Antibody edits against ribosomal protein uL29

The target was large ribosomal subunit protein uL29 from Myxococcota, or possibly one domain of it: MKPEDIRGNTVEELAVLEGDLRRRLWKARFDNHTNQLDDTSTIQKLRRDLARVKTILTERRVEAANKE

The starting antibody Fv, with heavy (H:) and light (L:) chain residues numbered sequentially and target residues left unprefixed, was: VH: QVQLVQSGAEVKKPGSSVKVSCKASGGKVFHRKIGWVRQAPGQGLEWVGSVYRIIESINYARKFQGRVTITADKSSNIAYMELTSLRFEDTAVYYCARDHAGDSGKSDFSGNEAMGVWGQGTTVTVSS VL: QSALTQPPSASGSPGQSVTISCTGTYNDVGYLSGRSWYQQHAGKVPKLMIFEDSKRLSGVPDRFSGSKSGNTASLTVSGLQAEDEADYYCSSLDHFTDVWVFGGGTKLTVL

Folding the sequences together gives this model.
Amino acid sequence: MKPEDIRGNTVEELAVLEGDLRRRLWKARFDNHTNQLDDTSTIQKLRRDLARVKTILTERRVEAANKE
Amino acid sequence: QVQLVQSGAEVKKPGSSVKVSCKASGGKVFHRKIGWVRQAPGQGLEWVGSVYRIIESINYARKFQGRVTITADKSSNIAYMELTSLRFEDTAVYYCARDHAGDSGKSDFSGNEAMGVWGQGTTVTVSS
Amino acid sequence: QSALTQPPSASGSPGQSVTISCTGTYNDVGYLSGRSWYQQHAGKVPKLMIFEDSKRLSGVPDRFSGSKSGNTASLTVSGLQAEDEADYYCSSLDHFTDVWVFGGGTKLTVL
């Protein structure tokens, strides 16, 4: 997931996206633990994507706070 | 406001394929989950599949696995559903729908769990 | 795959209340999302009314209310009006399988 694509989302969309990535990361970890995950690189990809979304979401919240 | 406009009605023979388009305006197809739902004459709503392109997540209902391909094109802002090996029972109205998150500064929100915006429907008729 | 069961029909007189049920199956384990409800008038596209069990979409009259107890969600239409005559569908998303499910629909008749 590219940062420019993430930045195209609104704050509300980013919050939903974060929640979706967090649920998918949990599911991937569960599947890996039970030997049901076919592609183990999935966890690393989800971790990177989640971190990028959280960083951009934090930037937006700081930006909003500074306006008031 | 987000609007979804679908391609026109199609009449197809058994064994052929159909590709239905769903163009978004007022919002981005790439950033949201786009679902496809069909309704056969006199029947209920049936989920076909969905694409959440930004996450690279594509999911199909089990009964359509192997016959359906759902895509979303970032540059044209169009989602597609292609159904192959058409049968008489595939005769239905096919809807695209988008989740309702992120339509405004004040979201109704919880995200991508419900289909808040629907296309007008595309009638696909499979007949000899 | 999970299933959602609705009664095929419901009816009421103007001004009365009608409740439509939506019961999940054994395979509802792991749902994180609540039930959503769609209204479809004859020949029209479906319209989202309720999401997350009980939240009304903006513009939906407050006489439409949703609730959930265990595996059963309910849509209640109070102060029934002629324009409420439509088909009503419940739906849910299984967050672990990423599969959507629709109930079979309920035809609501206003007598």

Every structure and binding effect described here was predicted by computation, and none was measured.

1. The first mutant paired H:Ile55Phe with H:Ser107Asp and was computed to be unfavorable. In CDR-H2, H:Ile55 had rested against the target's Leu21 and Arg24, while H:Ser107 in CDR-H3 had no lasting partner. The mutant could not be placed reliably on the target. The ring may have fitted poorly, but the two edits could not be separated.

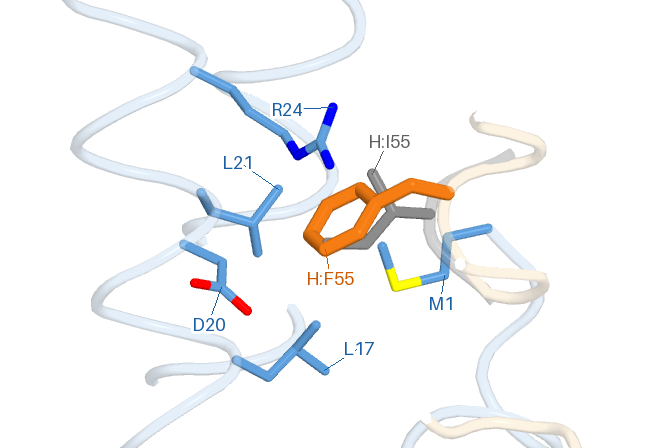
H:Ile55Phe near Leu21 and Arg24, with the old side chain in gray, the new one in orange and target residues in blue. The close-ups each come from a single predicted structure, whose polar contacts are dashed; some don't hold up in repeat predictions, and the text doesn't count them.

2. H:Tyr52Leu, in CDR-H2, was strongly disfavored by the calculation. The tyrosine had both lain against Asp20 and hydrogen-bonded to it. Leucine has no hydroxyl to offer a carboxylate, which may explain why no dependable binding pose emerged.

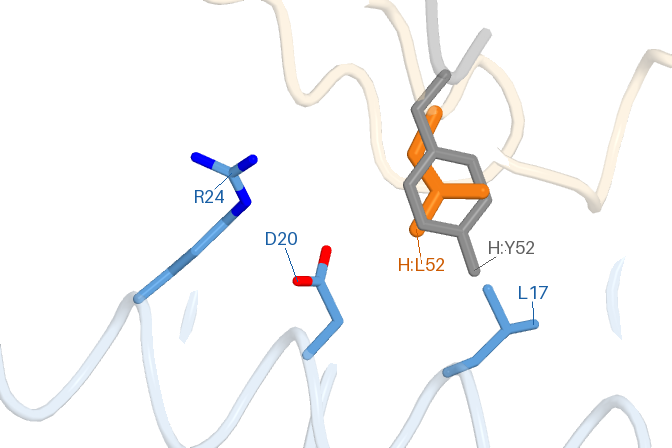
H:Tyr52Leu beside Leu17, Asp20 and Arg24.

3. The calculation disfavored H:Ile54Phe. This CDR-H2 isoleucine had nestled among Met1, Asp5 and Leu17, and with phenylalanine the pose became uncertain. Both side chains are hydrophobic, so shape or size was the likelier problem.

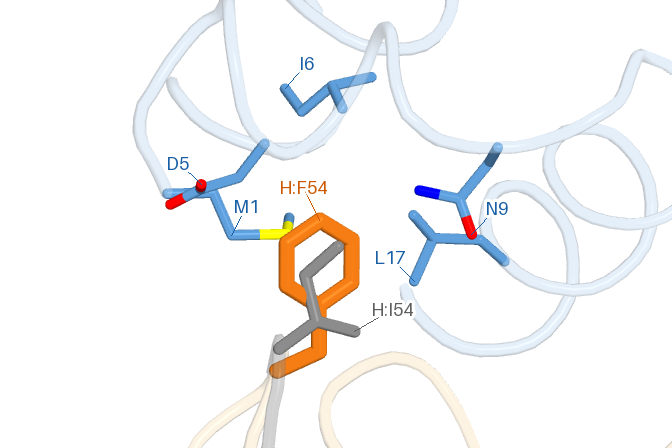
H:Ile54Phe with Met1, Asp5 and Leu17.

4. H:Tyr52Lys was computed to be highly unfavorable. Lysine could in principle pair with Asp20, yet no reliable complex was predicted. Together with the leucine result, this suggested that neither charge nor hydrophobicity alone could replace a rigid ring bearing a hydrogen-bond donor.

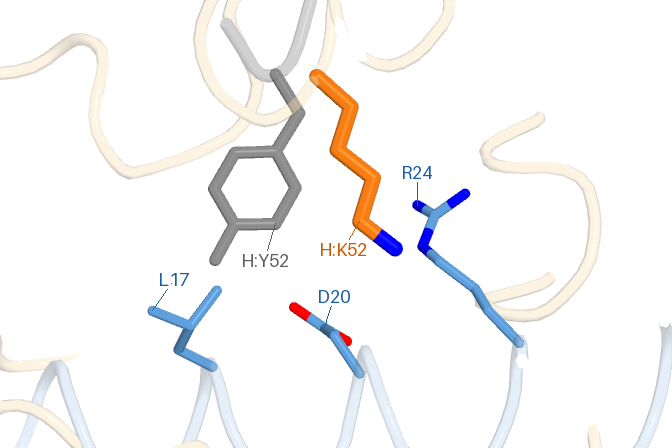
H:Tyr52Lys, laid onto the earlier design's pose, near Leu17, Asp20 and Arg24.

5. For H:Ile55Tyr, the computed effect was very unfavorable. The contacts with Leu21 and Arg24 gave way to an unresolved pose. Because this edit came alone, it suggested that a large, polar-tipped ring suited this patch less well than an aliphatic side chain. The starting antibody remained the working design.

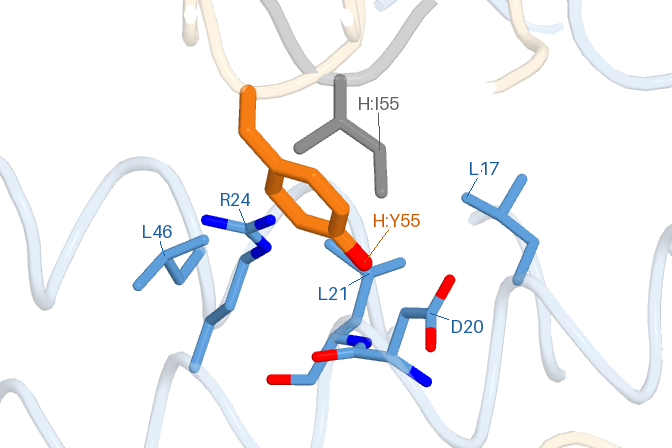
H:Ile55Tyr among Leu17, Asp20, Leu21 and Arg24.

6. H:Ala101Thr, in CDR-H3, was computed to be favorable. Alanine had only grazed Glu13 and Val16, whereas threonine settled against Val16, probably filling space with its branched side chain. Elsewhere, H:His31 gained a hydrogen bond and close contact with Glu13, L:Phe96 met Arg23, and H:Arg32 left Glu13. This mutant became the working design.

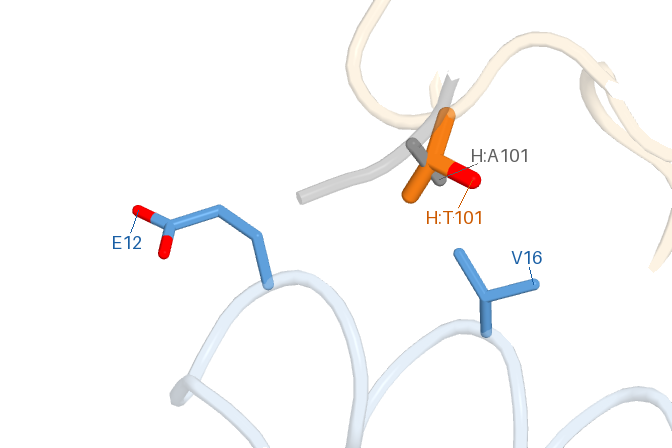
H:Ala101Thr next to Glu12 and Val16.

7. The combination of H:His31Asn, H:Ile55Leu, H:Phe109Leu and L:Asp98Glu was favored by the calculation. In CDR-H1, H:Asn31 hydrogen-bonded to the Gly8 backbone and stayed against Asn9 and Glu13. H:Leu55 kept Leu21 and Arg24 and added Met1 and Leu17, extending the hydrophobic contact. H:Leu109 in CDR-H3 just reached Gly19 and Arg23, and L:Glu98 in CDR-L3 preserved the salt bridge to Arg24. H:Arg32 returned to Glu13, while H:Glu56 lost a salt bridge to Lys45 and L:Phe96 left Arg23. No single edit could be credited, and all four entered the working design.

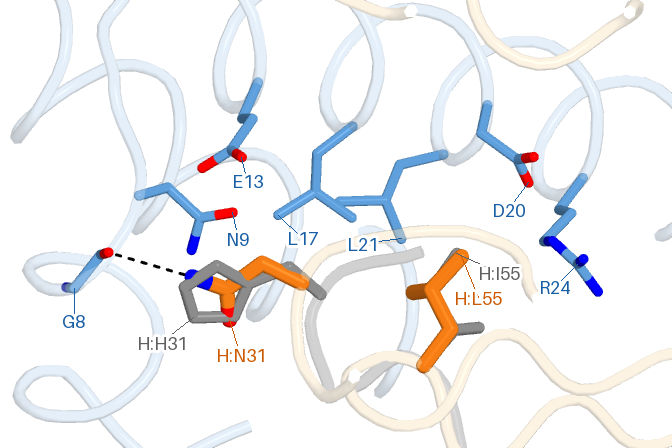
H:Ile55Leu and H:His31Asn with Gly8, Asn9, Glu13, Leu17, Leu21 and Arg24.

8. Together, H:Ser57Thr and H:Gly105Phe were computed to be favorable. In CDR-H2, threonine kept serine's hydrogen bond to Arg24 and also leaned against that residue. In CDR-H3, phenylalanine reached Arg61, where glycine had made no lasting contact. Aromatic rings often lie well against arginine, but either edit could have supplied the gain. Both were carried into the working design.

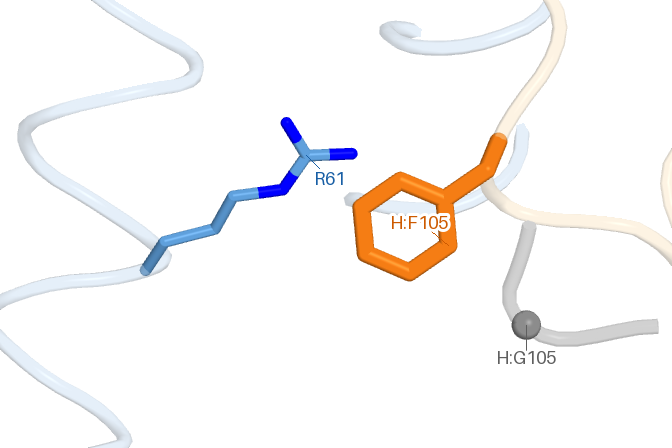
H:Gly105Phe beside Arg61, with the old binder laid onto the new pose.

9. The calculation strongly disfavored H:Asp103Val. This CDR-H3 aspartate had no regular partner on the target, and valine merely brushed Glu12. However, H:Phe105 lost Arg61. The aspartate may have helped shape the loop or kept it solvated, so a residue without target contacts was not necessarily free to change.

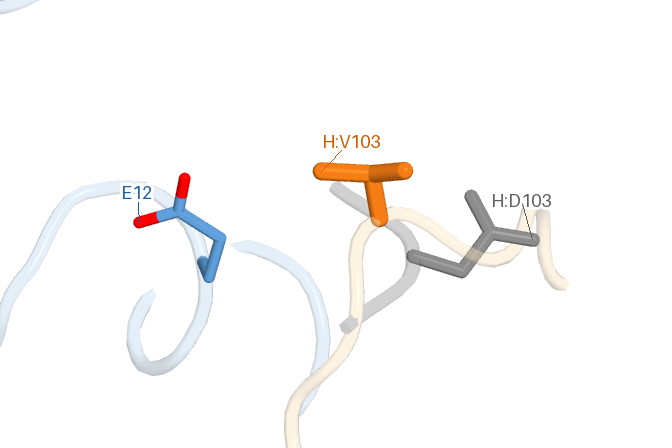
H:Asp103Val near Glu12.

10. A mutant carrying H:Phe30Ser, H:Leu55Ile, H:Asp103Trp and H:Leu109Tyr was computed to be highly unfavorable. Position H:30, in CDR-H1, lost Asp5, H:55 lost Arg24, and H:109 lost a contact that leucine had by then formed with Trp26. H:Trp103 gained Ala15, but H:Asn31 drew back from Glu13, H:Arg32 lost its salt bridge to Asp20, and H:Phe105 left Arg61. The scattered losses probably outweighed the new contact.

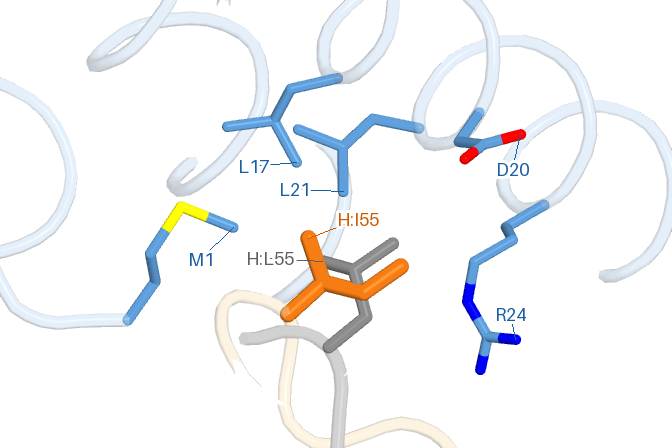
H:Leu55Ile among Met1, Leu17, Leu21 and Arg24.

11. H:Phe30Lys, H:Leu55Val, H:Asp103Phe and H:Glu113Gly were, as a set, strongly disfavored by the calculation. They removed the ring against Asp5, shortened the side chain facing Met1, Leu17, Leu21 and Arg24, and replaced the loop aspartate. They also deleted a CDR-H3 glutamate that formed a salt bridge with Arg23, although it sat near the like-charged Asp20. The pose was too uncertain to apportion the loss.

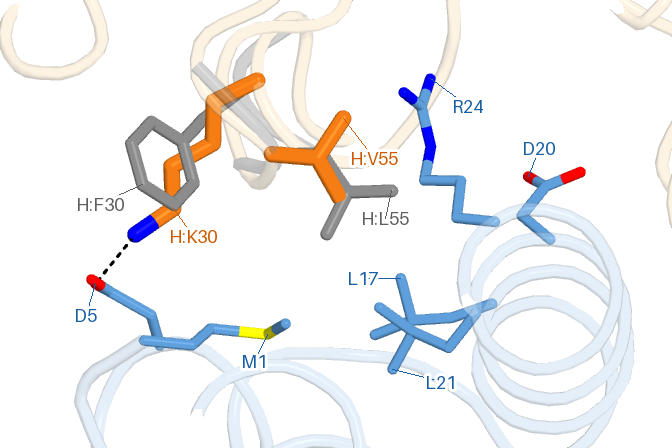
H:Leu55Val and H:Phe30Lys with Met1, Asp5, Leu17, Leu21 and Arg24.

12. The computed effect of H:Thr101Ile, H:Asp103Val, H:Gly111Leu and L:Ser33Lys was unfavorable. H:Ile101 kept threonine's contacts with Glu12 and Glu13 but lost Val16, and H:Val103 found no partner. H:Leu111 in CDR-H3 met Gly19 and Asp20, while L:Lys33 in CDR-L1 brought a positive charge against Arg23, probably a repulsive pairing. H:Phe105 left Arg61, and L:His95 lost its hydrogen bond to Arg23. The penalty was smaller than for H:Asp103Val alone, which the contacts did not clearly explain.

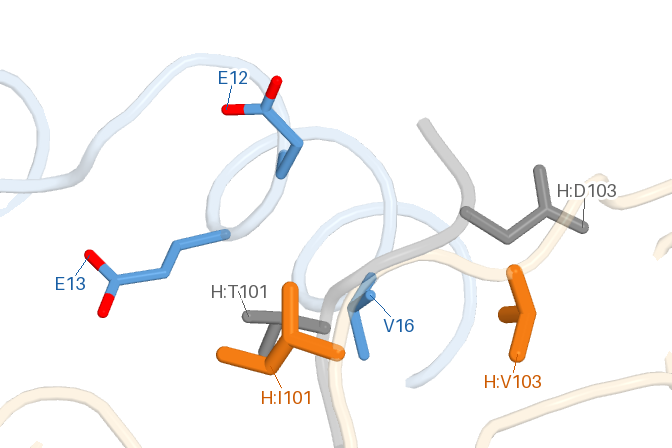
H:Thr101Ile and H:Asp103Val near Glu12, Glu13 and Val16.

13. With H:Arg32Lys, H:Ser104Glu, H:Phe105Trp and H:Lys106Gln, binding was computed to be much less favorable. H:Arg32 in CDR-H1 had touched Glu13 and Val16 and paired with Asp20, and H:Phe105 had rested on Arg61. H:Ser104 had skimmed Glu12 and Ala15, and H:Lys106 had skimmed Ala15 and Gly19. The mutant had no trustworthy pose. Making the loop more negative near Glu12 may have contributed, as may the loss of arginine's broad charged tip.

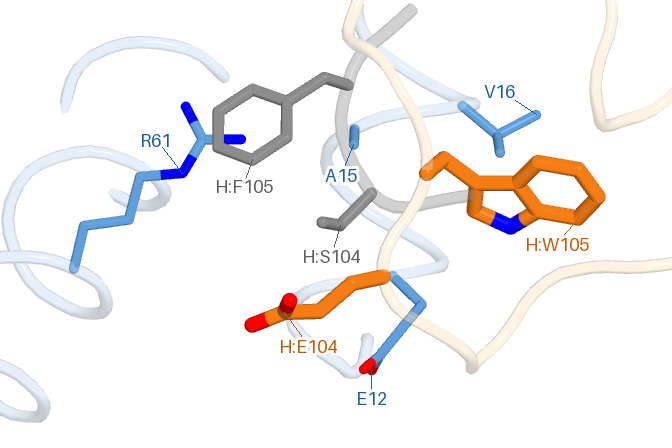
H:Phe105Trp and H:Ser104Glu, laid onto the earlier design's pose, with Glu12, Ala15, Val16 and Arg61.

14. The pair H:Arg32Asn and L:His95Phe was heavily disfavored by the calculation. The shorter, neutral H:Asn32 hydrogen-bonded to Glu13 but gave up Val16 and the Asp20 salt bridge. In CDR-L3, L:Phe95 lay against Arg23 and Trp26 without histidine's hydrogen bond. H:Tyr52 gained Leu17 but lost its bond to Asp20, and H:Arg98 lost its salt bridge to Glu13. New salt bridges from H:Lys33 to Asp20 and L:Glu98 to Arg23 apparently could not replace the original polar network.

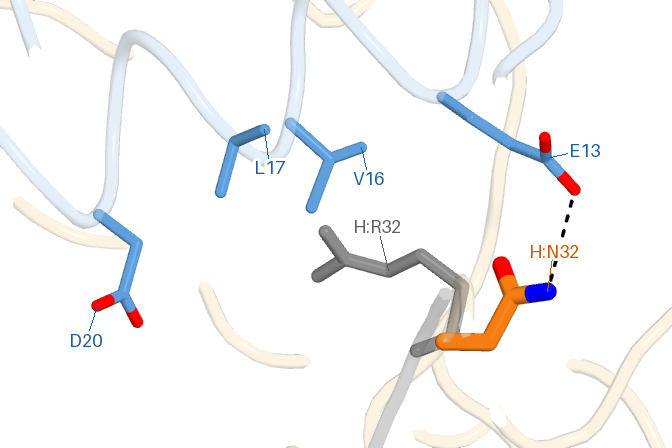
H:Arg32Asn beside Glu13, Val16 and Asp20.

15. A mutant combining H:Leu55Phe, H:His100Arg, H:Ser104Asn and H:Gly111Ile was computed to be very unfavorable. H:Phe55 retained all of leucine's partners and added Asp20. In CDR-H3, H:Arg100, like histidine, found no partner, H:Asn104 only brushed Glu12, and H:Ile111 lost glycine's faint contact with Arg23. H:Asn31 exchanged its Gly8 hydrogen bond for one to Asn9 and drew back from Glu13, which also lost its salt bridge with H:Arg98. H:Lys28 bonded to the Gly8 backbone and H:Asn112 met Val16, but the weakened hold on Glu13 may have mattered more.

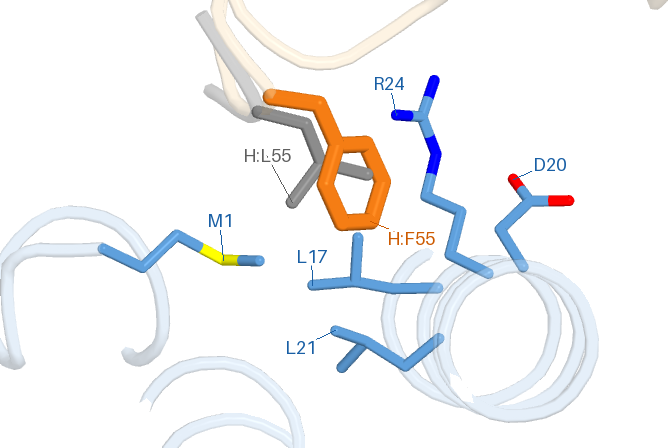
H:Leu55Phe among Met1, Leu17, Asp20, Leu21 and Arg24.

16. The calculation strongly disfavored H:Asp103Val combined with H:Gly111Ile. Valine only grazed Val16, while isoleucine pressed against Arg23, which lost its hydrogen bond with L:His95. H:Thr101 left Val16, and H:Phe105 moved from Arg61 to Gly19 and Arg22, suggesting a rearranged CDR-H3. Since H:Asp103Val alone had carried a large penalty, the effect of replacing the glycine remained unclear.

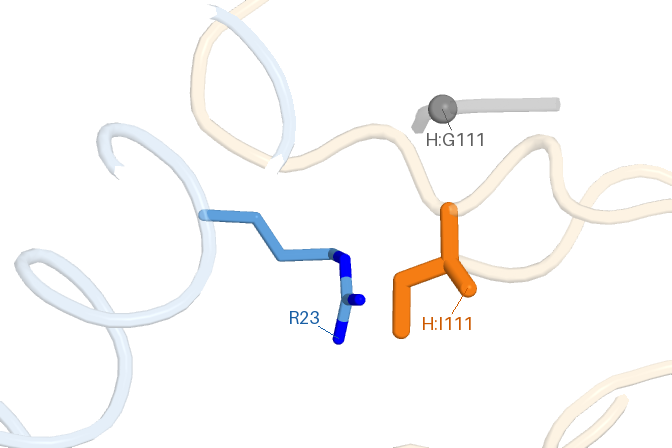
H:Gly111Ile next to Arg23.

17. H:Tyr52Trp, H:Asp103Met, H:Leu109Trp and L:Phe96Trp together were computed to be highly unfavorable. H:Trp52 covered Val16, Leu17 and Asp20 but lacked tyrosine's hydrogen bond. H:Met103 met Glu12, and position H:109 traded Trp26 for Gly19. In CDR-L3, L:Trp96 spread over Trp26, Lys27 and the target's Phe30, where L:Phe96 had only skimmed Lys27. Meanwhile, H:Arg32 lost its Asp20 salt bridge, H:Thr101 left Val16, and H:Phe105 left Arg61. Added bulk seemed a poor substitute for these specific interactions.

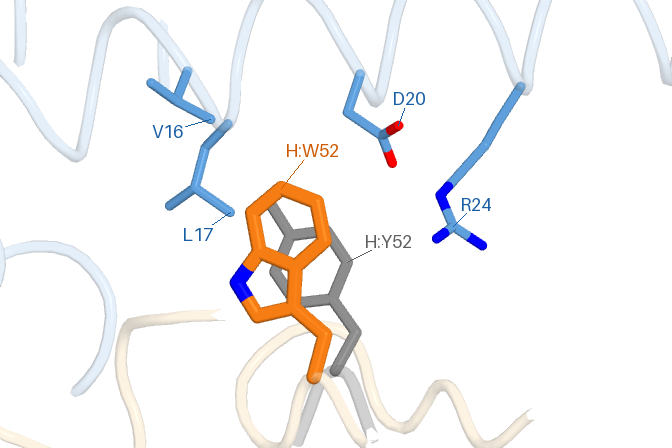
H:Tyr52Trp with Val16, Leu17, Asp20 and Arg24.

The best design overall was mutant 8, carrying H:His31Asn, H:Ile55Leu, H:Ser57Thr, H:Ala101Thr, H:Gly105Phe, H:Phe109Leu and L:Asp98Glu. It was computed to be far more favorable than the starting antibody, with a confidently modelled interface. Its sequence was: VH: QVQLVQSGAEVKKPGSSVKVSCKASGGKVFNRKIGWVRQAPGQGLEWVGSVYRILETINYARKFQGRVTITADKSSNIAYMELTSLRFEDTAVYYCARDHTGDSFKSDLSGNEAMGVWGQGTTVTVSS VL: QSALTQPPSASGSPGQSVTISCTGTYNDVGYLSGRSWYQQHAGKVPKLMIFEDSKRLSGVPDRFSGSKSGNTASLTVSGLQAEDEADYYCSSLDHFTEVWVFGGGTKLTVL

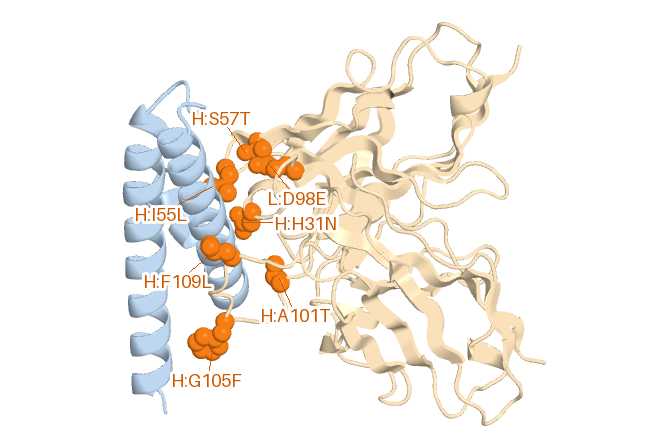
The whole final complex, with the target in pale blue, the binder in pale orange and side chains that differ from the start as orange spheres.

The predictions favored a binder that met the target's acidic residues with positive charges and hydrogen-bond donors. H:Arg32 and H:Tyr52 held Asp20, H:Asn31 and H:Arg98 held Glu13, and the framework residue H:Lys74 paired with Asp5 alongside H:Phe30. The basic residues took polar or acidic partners, with L:His95 and H:Glu113 at Arg23 and H:Thr57 at Arg24.

On the hydrophobic patch of Met1, Leu17 and Leu21, the calculation favored medium-sized aliphatic side chains, H:Ile54 and H:Leu55. From CDR-H3, the small, branched H:Thr101 suited Val16, H:Phe105 lay against Arg61, and H:Leu109 met Trp26. Of the retained edits, only H:Ala101Thr was tested alone.

The predictions argued against aromatic rings at H:54 or H:55, replacing H:Tyr52, and trading polar bonds for bulk. They also disfavored hydrophobic replacements for H:Asp103, even though it made no steady contact with the target. Less certainly, because these edits came only in groups, they favored keeping H:Phe30, H:Arg32, H:Gly111 and L:His95 and avoiding added positive charge beside Arg23.